Mutating a nanobody against a CYTH domain-containing protein

This site on a CYTH domain-containing protein mixes strands rich in basic and acidic side chains with loops and short helical stretches that offer some nonpolar surface. A binder has to cover that surface while compensating any charged groups it strips of water.

The target sequence: MAQEIERKFLVVDDSYKQEAYSQSRIVQGYICSARGRTVRVRIRGDKGYLTIKGASNASGMSRYEWEKEISLQEAEELMKLCEPGVIDKTRYLVKSGKHTFEIDEFYGDNEGLVVAEVELKYEDESYEKPHFIGQEVTGDVRYYNSSLMKTPFCRWETL

The starting nanobody: QVQLVESGGGLVQAGGSLRLSCAASGFTFPIYLFAWFRRAPGKEREFVAAIFERGGRTFYTDSVKGRFTISRDHAKNTVSLQMNSLRPEDTAVYYCAAAVRDGSDYDKIYEVYWGQGTRVTVSA

Predicted starting complex, target first:
């Protein structure tokens, strides 16, 4: 796998909604988040996905993985069984030069949070920032999905 | 069993230096980045610095740029934070964090692990 390089940003306004060429709702949670036996439910757009993963083998090079597309109705019912911290967001895609920015607007316990990302081919690759891009938060692990599931945005002030 | 253990905290006068260390063990997935956070009394935990495991690129919050340096020692399996020109405002509990990738889909889902923290007190 080639090195994946991403930059993360907050936004200063909501103009990405008018500039986006695509948007999709993403709802994601874990029925079981235990290491070595995860059961994840994800809704993306009008489709659902159920993903089950086992433990890595002794070398760490492989693990059992099973995924099935399921109906939206099935995914909605299974979502009710998820552990606390379900992620609920809309992802907007905005073109900027030869790059695509992904802007995630969060709901629920993460209400008020909007995070933009861009993936680069190498660390010093130049890219064009849309005007709605604000403070860079690359490396701030609090903005990652698994962190938000355990410590949602609404609780950051009380940590 | 994953562990992050911080050390090197203590009491220091303004203008002084401290070096924090974080020992990492028990990770079964590749680590994507290490970070330092801090929490001052009565405040939110805030980002301080990060270092990406591949490539070694670093990021710092504005208030520490030029004063703090994050570094990685692969031989000792540690990440360090060199803190120079310390100010009373740097007084906080400092936490080590490590992010690993799930590696299974396009959402770029990361799992984040936290240490227990080490206290730094900077006296005027």

All structures and binding outcomes here were computed, and none was measured. Each trial mutated the current lead, the best binder so far. Numbering runs sequentially along each chain, with no antibody scheme.

Trial 1 made p.Arg57Ser in CDR2, where the arginine lay against target Glu123 and near the like charge of target Arg7. The mutation was predicted to make the nanobody bind about the same, and was set aside. Ser57 hydrogen-bonded to target Glu123 through both backbone and side chain, apparently too small a gain to register alone.

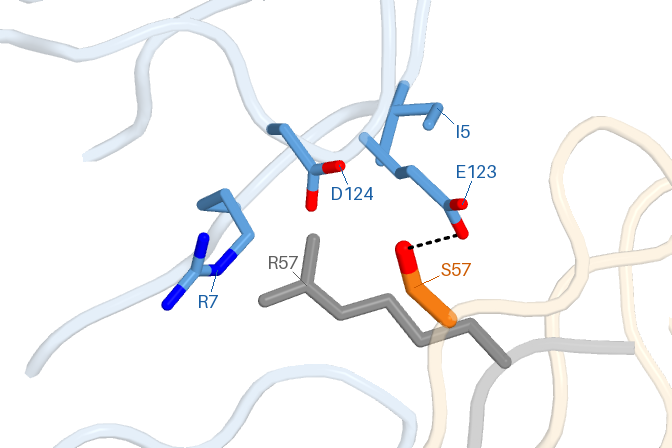
p.Arg57Ser, with the old side chain gray, the new one orange and target Ile5, Arg7, Glu123 and Asp124 blue. Each close-up shows one of several predicted models, with close polar atoms joined by dashes; the discussion ignores those that don't recur across predictions.

Trial 2 made p.Ile109Asp in CDR3, replacing a side chain that rested on target Asn145. According to the model, this greatly increased binding, and the variant became the current lead. Asp109 hydrogen-bonded to target Gln28 and Tyr30 and formed a salt bridge with target Arg40. A carboxylate probably satisfied polar groups to which isoleucine could offer nothing.

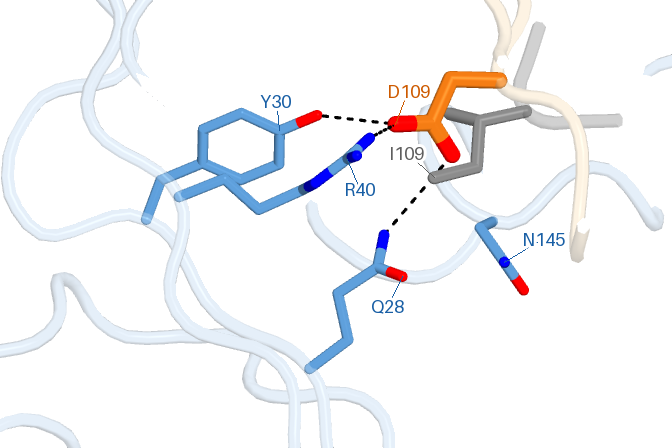
p.Ile109Asp with target Gln28, Tyr30, Arg40 and Asn145.

Trial 3 combined p.Tyr106Asp and p.Lys108His in CDR3. Tyr106 had touched target Arg44 and made a backbone hydrogen bond to target Arg42, while Lys108 paired with target Glu6. Introducing both lowered predicted binding sharply, and they were dropped. The new residues only grazed the target, the pose shifted, and binder Tyr110 lost its hydrogen bond to target Glu6. Extra negative charge apparently could not replace those specific contacts.

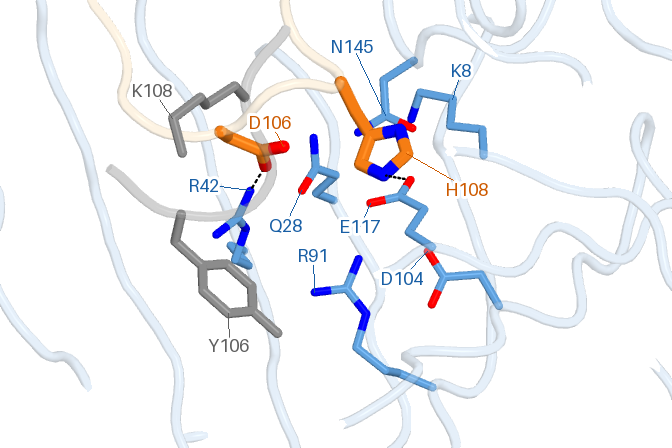
p.Tyr106Asp and p.Lys108His near target Arg42, Arg91 and Glu117, with the old binder laid onto the new pose.

Trial 4 paired p.Phe29Val in CDR1 with p.Tyr113Lys in CDR3. Phe29 had covered target Ser56, Met61, Ser62 and Arg63, and Tyr113 had hydrogen-bonded to target Arg35. The computed outcome was a large loss, so neither was kept. Val29 scarcely reached the target loop, and Lys113 put a positive charge beside target Arg35. Repulsion and lost packing may both have contributed.

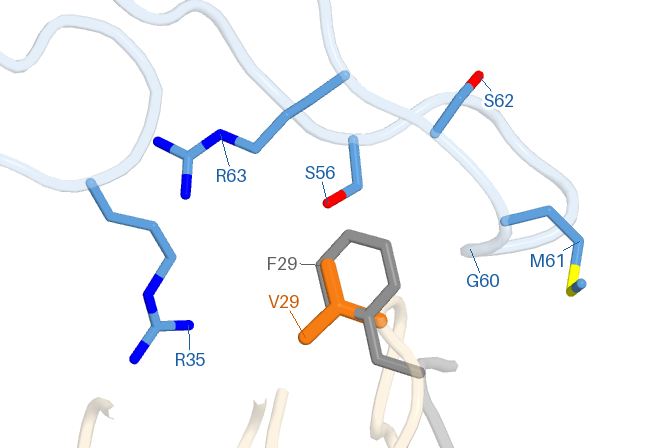
p.Phe29Val with target Ser56, Gly60, Met61, Ser62 and Arg63.

Trial 5 made p.Ala35Leu in CDR1, where alanine just brushed target Gly139. Against the current lead, the variant was predicted to bind far more weakly and was discarded. No reliable pose emerged, so contacts could not explain this, though leucine may have been too bulky.

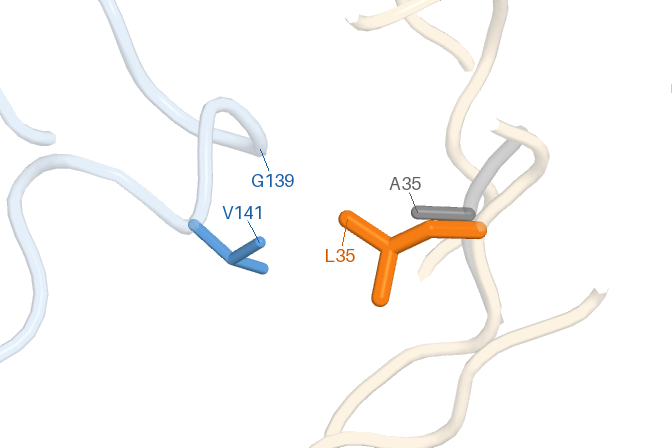
p.Ala35Leu with target Gly139 and Val141.

Trial 6 joined p.Tyr32Phe in CDR1 to p.Asp107Thr in CDR3. Tyr32 had lightly touched target Gln3, Glu4, Glu6 and Tyr144, and Asp107 had grazed target Arg42. Of the two designs, the better predicted binder was by far the current lead. Phe32 settled on target Gln3 and Thr107 on target Arg42, while binder Tyr110 lost its bond to target Glu6. Either the missing hydroxyl or the missing charge could have been responsible.

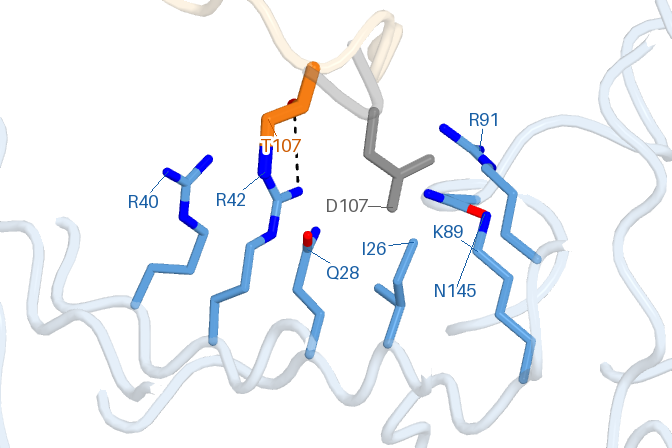
p.Asp107Thr with target Arg40, Arg42, Lys89 and Arg91.

Trial 7 made p.Arg101Leu and p.Val112Ala, at CDR3 positions that had leaned on target Gln3 and Val141, respectively. Together they were predicted to make binding far worse, and were dropped. The variant could not be placed with confidence, leaving the cause unresolved.

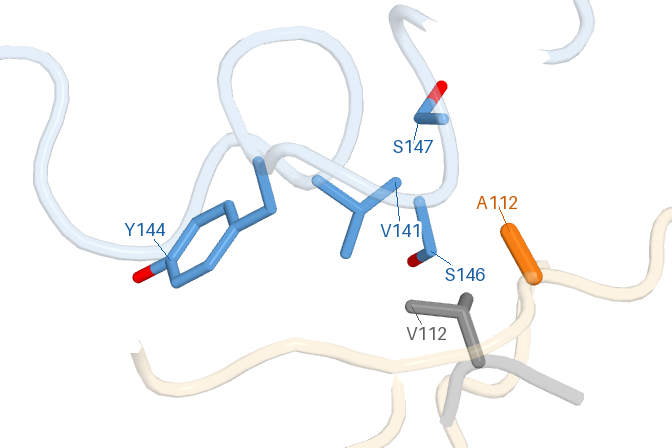
p.Val112Ala with target Val141, Tyr144, Ser146 and Ser147.

Trial 8 made p.Tyr113Trp, replacing the tyrosine hydrogen-bonded to target Arg35. In the model, binding was essentially unaffected, and the current lead stayed. Trp113 lay against that arginine instead, so contact with the broad ring probably offset the lost bond.

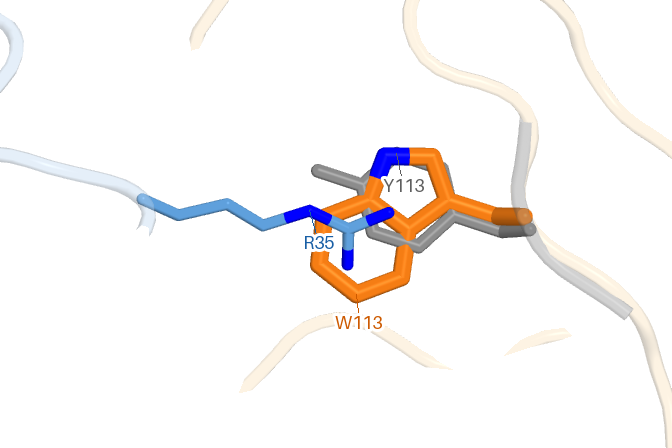
p.Tyr113Trp with target Arg35.

Trial 9 made p.Glu111Arg in CDR3, reversing a charge at the fringe of target Arg35. Introducing it lowered predicted binding, and it was not kept. Arg111 hydrogen-bonded to the backbone of target Ser33, but binder Asp109 lost its bond to target Gln28. A cation near target Arg35 may have unsettled the loop.

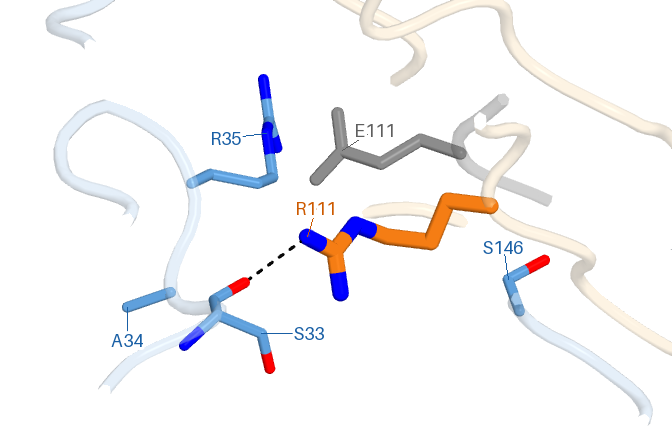
p.Glu111Arg with target Ser33, Ala34, Arg35 and Ser146.

Trial 10 made p.Asp107Asn, neutralizing the aspartate that grazed target Arg42. The modelled outcome was a loss of binding, and the aspartate stayed. Asn107 nevertheless hydrogen-bonded to target Gln28, Lys89 and Arg91. Among such basic neighbours, negative charge was probably worth more than those bonds, which would also fit the threonine result.

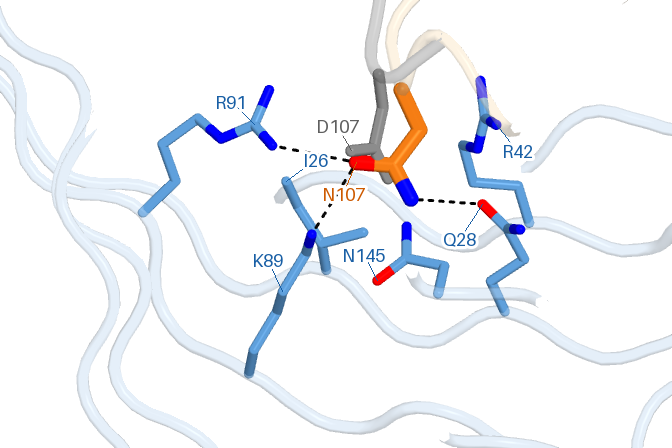
p.Asp107Asn with target Gln28, Arg42, Lys89 and Arg91.

Trial 11 combined p.Arg57Ser and p.Tyr113Trp, replacing the arginine near target Arg7 and Glu123 and the tyrosine bonded to target Arg35. This variant was predicted to bind more tightly, and it became the current lead. Ser57 again hydrogen-bonded to target Glu123, with the repulsion from target Arg7 gone, and Trp113 rested on target Arg35. Neither had helped detectably alone, so two small benefits may have added up.

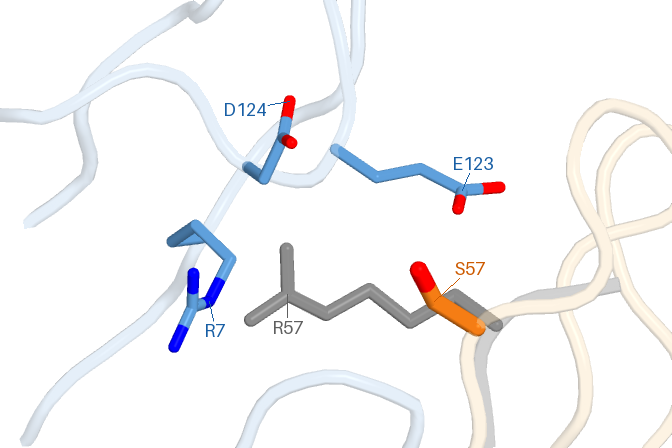
p.Arg57Ser with target Arg7, Glu123 and Asp124.

Trial 12 made p.Ala99Leu and p.Tyr110Thr in CDR3. Both old residues had contacted target Tyr144, and Tyr110 also touched target Glu6 and held target Ser146 through its backbone. Of the two designs, the current lead remained much the better in prediction. Leu99 still met target Tyr144, whereas Thr110 added a bond to target Ser146 but lost the ring's packing. That loss was a plausible cause, although some CDR1 contacts also disappeared.

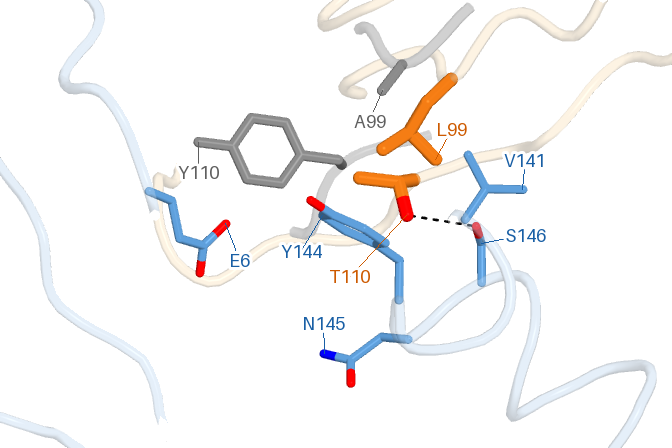
p.Ala99Leu and p.Tyr110Thr with target Glu6, Tyr144 and Ser146.

Trial 13 paired p.Phe29Gln with p.Glu111Asp. Phe29 by then lay on target Arg63, and Glu111 formed a salt bridge with target Arg35. The pair made no appreciable difference to predicted binding and was set aside. Gln29 only skimmed the target, while Asp111 kept the bridge, suggesting that the ring was dispensable and a shorter acid sufficed.

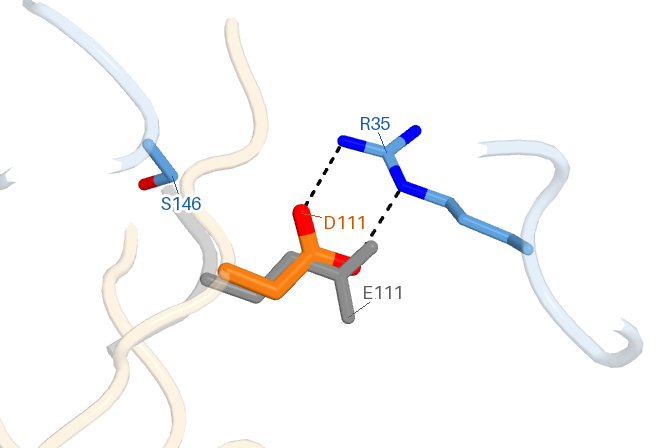
p.Glu111Asp with target Arg35 and Ser146.

Trial 14 combined p.Gly55Tyr in CDR2 with p.Tyr110Thr. The glycine backbone had bonded to target Glu123, and Tyr110 had contacted target Glu6, Tyr144 and Ser146. According to the model, binding decreased greatly, and both were dropped. In a shifted pose, Tyr55 lost the backbone bond and merely brushed target Gln3, while Thr110 no longer reached target Glu6. Suspicion again fell on the threonine, though it was not tested alone and replacing glycine can strain a turn.

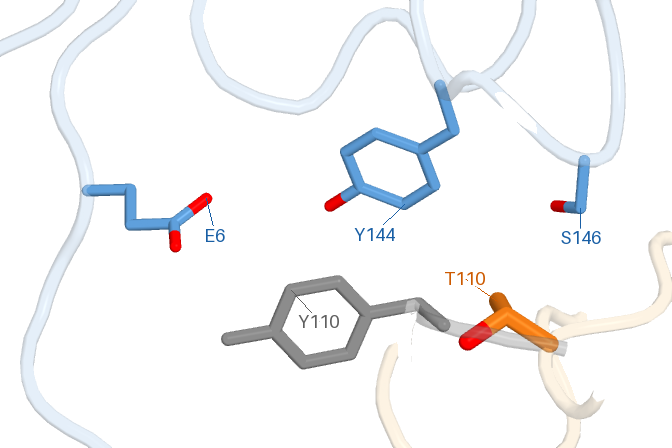
p.Tyr110Thr with target Glu6, Tyr144 and Ser146.

Trial 15 made p.Thr28Asn in CDR1 and p.Asp102Gly in CDR3. Thr28 had hydrogen-bonded to target Ser56 and touched target Gly60, and Asp102 had formed salt bridges with target Lys53 and Arg63. Introducing both raised predicted binding, making this the current lead. Asn28 touched the target only lightly, Gly102 bonded to target Arg63 through its backbone, and binder Tyr32 gained packing against target Ile5 and a hydrogen bond to target Glu6. Perhaps the loops settled well enough to outweigh the lost bridges, but neither mutation could be credited separately.

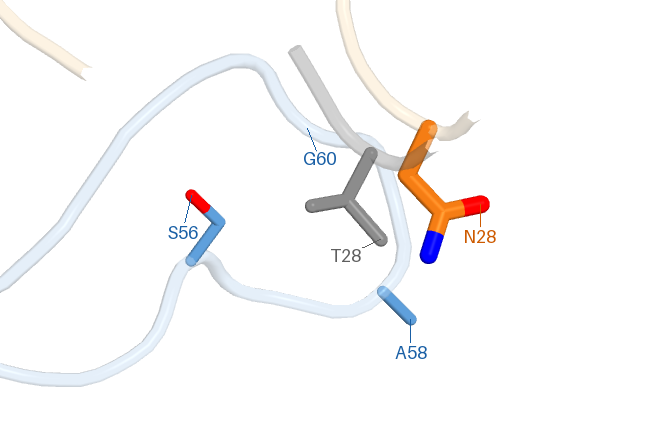
p.Thr28Asn with target Ser56, Ala58 and Gly60.

Trial 16 made p.Asp109Ser, replacing the carboxylate held by target Gln28, Tyr30 and Arg40. Against the current lead, the variant was predicted to bind far more weakly and was rejected. Ser109 found no stable partner, and binder Asp105 lost its salt bridge to target Arg42. Polarity alone seemed insufficient without aspartate's charge and reach.

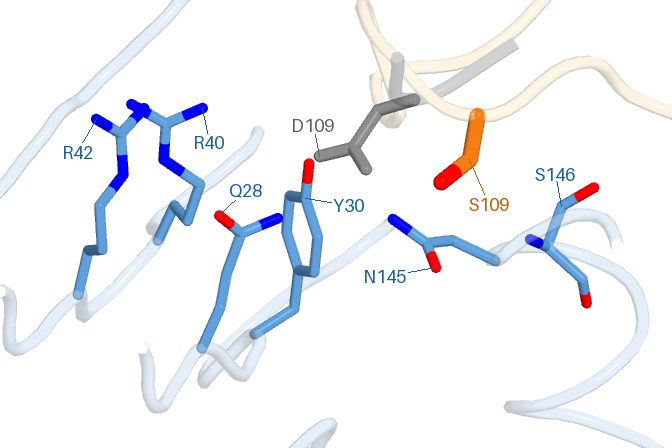
p.Asp109Ser with target Gln28, Tyr30, Arg40 and Arg42.

Trial 17 made p.Asn28Leu and p.Leu33Asn in CDR1. Asn28 had skimmed target Ala58 to Gly60, and Leu33 had sat loosely by target Thr138, Gly139, Val141 and Tyr144. The better predicted binder, by a wide margin, remained the current lead. Leu28 hardly touched the target, while Asn33 hydrogen-bonded to target Tyr144 and the Gly139 backbone. Binder Phe52 and Gly55 lost hold of target Glu123, so the new bonds may have come at CDR2's expense.

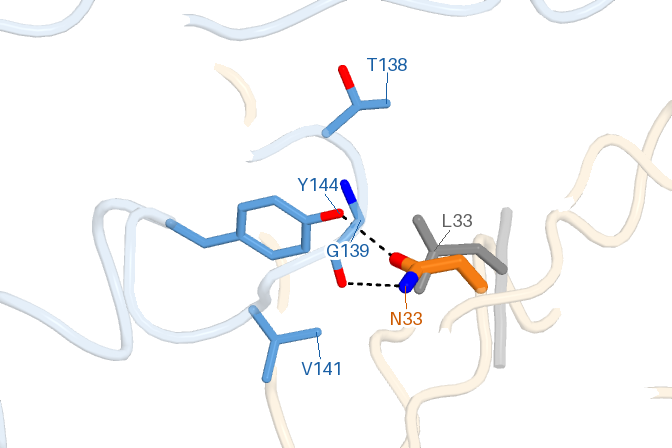
p.Leu33Asn with target Thr138, Gly139, Val141 and Tyr144.

Trial 18 combined p.Asp105Lys and p.Glu111Val in CDR3. Asp105 had formed salt bridges with target Arg40, Arg42 and Lys53, while Glu111 lightly touched target Arg63 and Ser146. The pair was predicted to make binding far worse and was discarded. No dependable pose remained to inspect, but repulsion of the lysine by that basic cluster was a likely contributor.

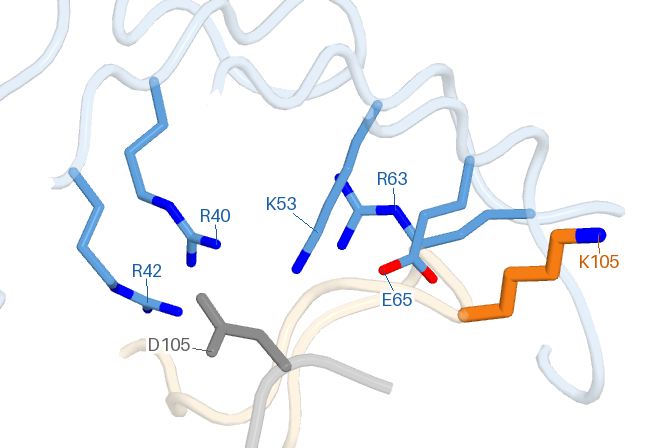
p.Asp105Lys near target Arg40, Arg42 and Lys53, with the variant laid onto the earlier design's pose.

The best design came from trial 15 and carried p.Thr28Asn, p.Arg57Ser, p.Asp102Gly, p.Ile109Asp and p.Tyr113Trp. It was predicted to bind far better than the start, with a confidently modelled interface.

Its sequence: QVQLVESGGGLVQAGGSLRLSCAASGFNFPIYLFAWFRRAPGKEREFVAAIFERGGSTFYTDSVKGRFTISRDHAKNTVSLQMNSLRPEDTAVYYCAAAVRGGSDYDKDYEVWWGQGTRVTVSA

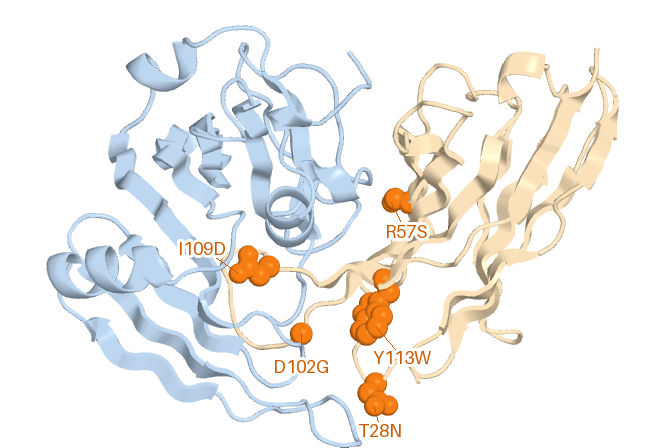
The final complex, with the target pale blue, the binder pale orange and side chains that differ from the start as orange spheres.

Above all, the predictions favored well-placed carboxylates in the binder's CDR3: Asp109 against target Gln28, Tyr30 and Arg40, Asp107 against target Arg42 and Arg91, and, on less direct evidence, Asp105 against target Arg40, Arg42 and Lys53. Acid was not needed everywhere, since binder position 102 did well as glycine alongside Asn28.

Around this centre, the favored binder kept Tyr32 and Tyr110 at target Glu6, and combined a small hydroxyl at position 57, for target Glu123, with a broad aromatic at 113, for target Arg35. Binder Phe37, Phe47, Phe52, Phe59 and Trp114 covered the target stretch from Glu136 to Arg142, but were never varied. The predictions disfavored bulk at binder position 35, positive charge at 111 and neutral residues at 107 or 109. From paired mutations only, they also argued against lysine at 105 or 113 and against giving up the ring at 110.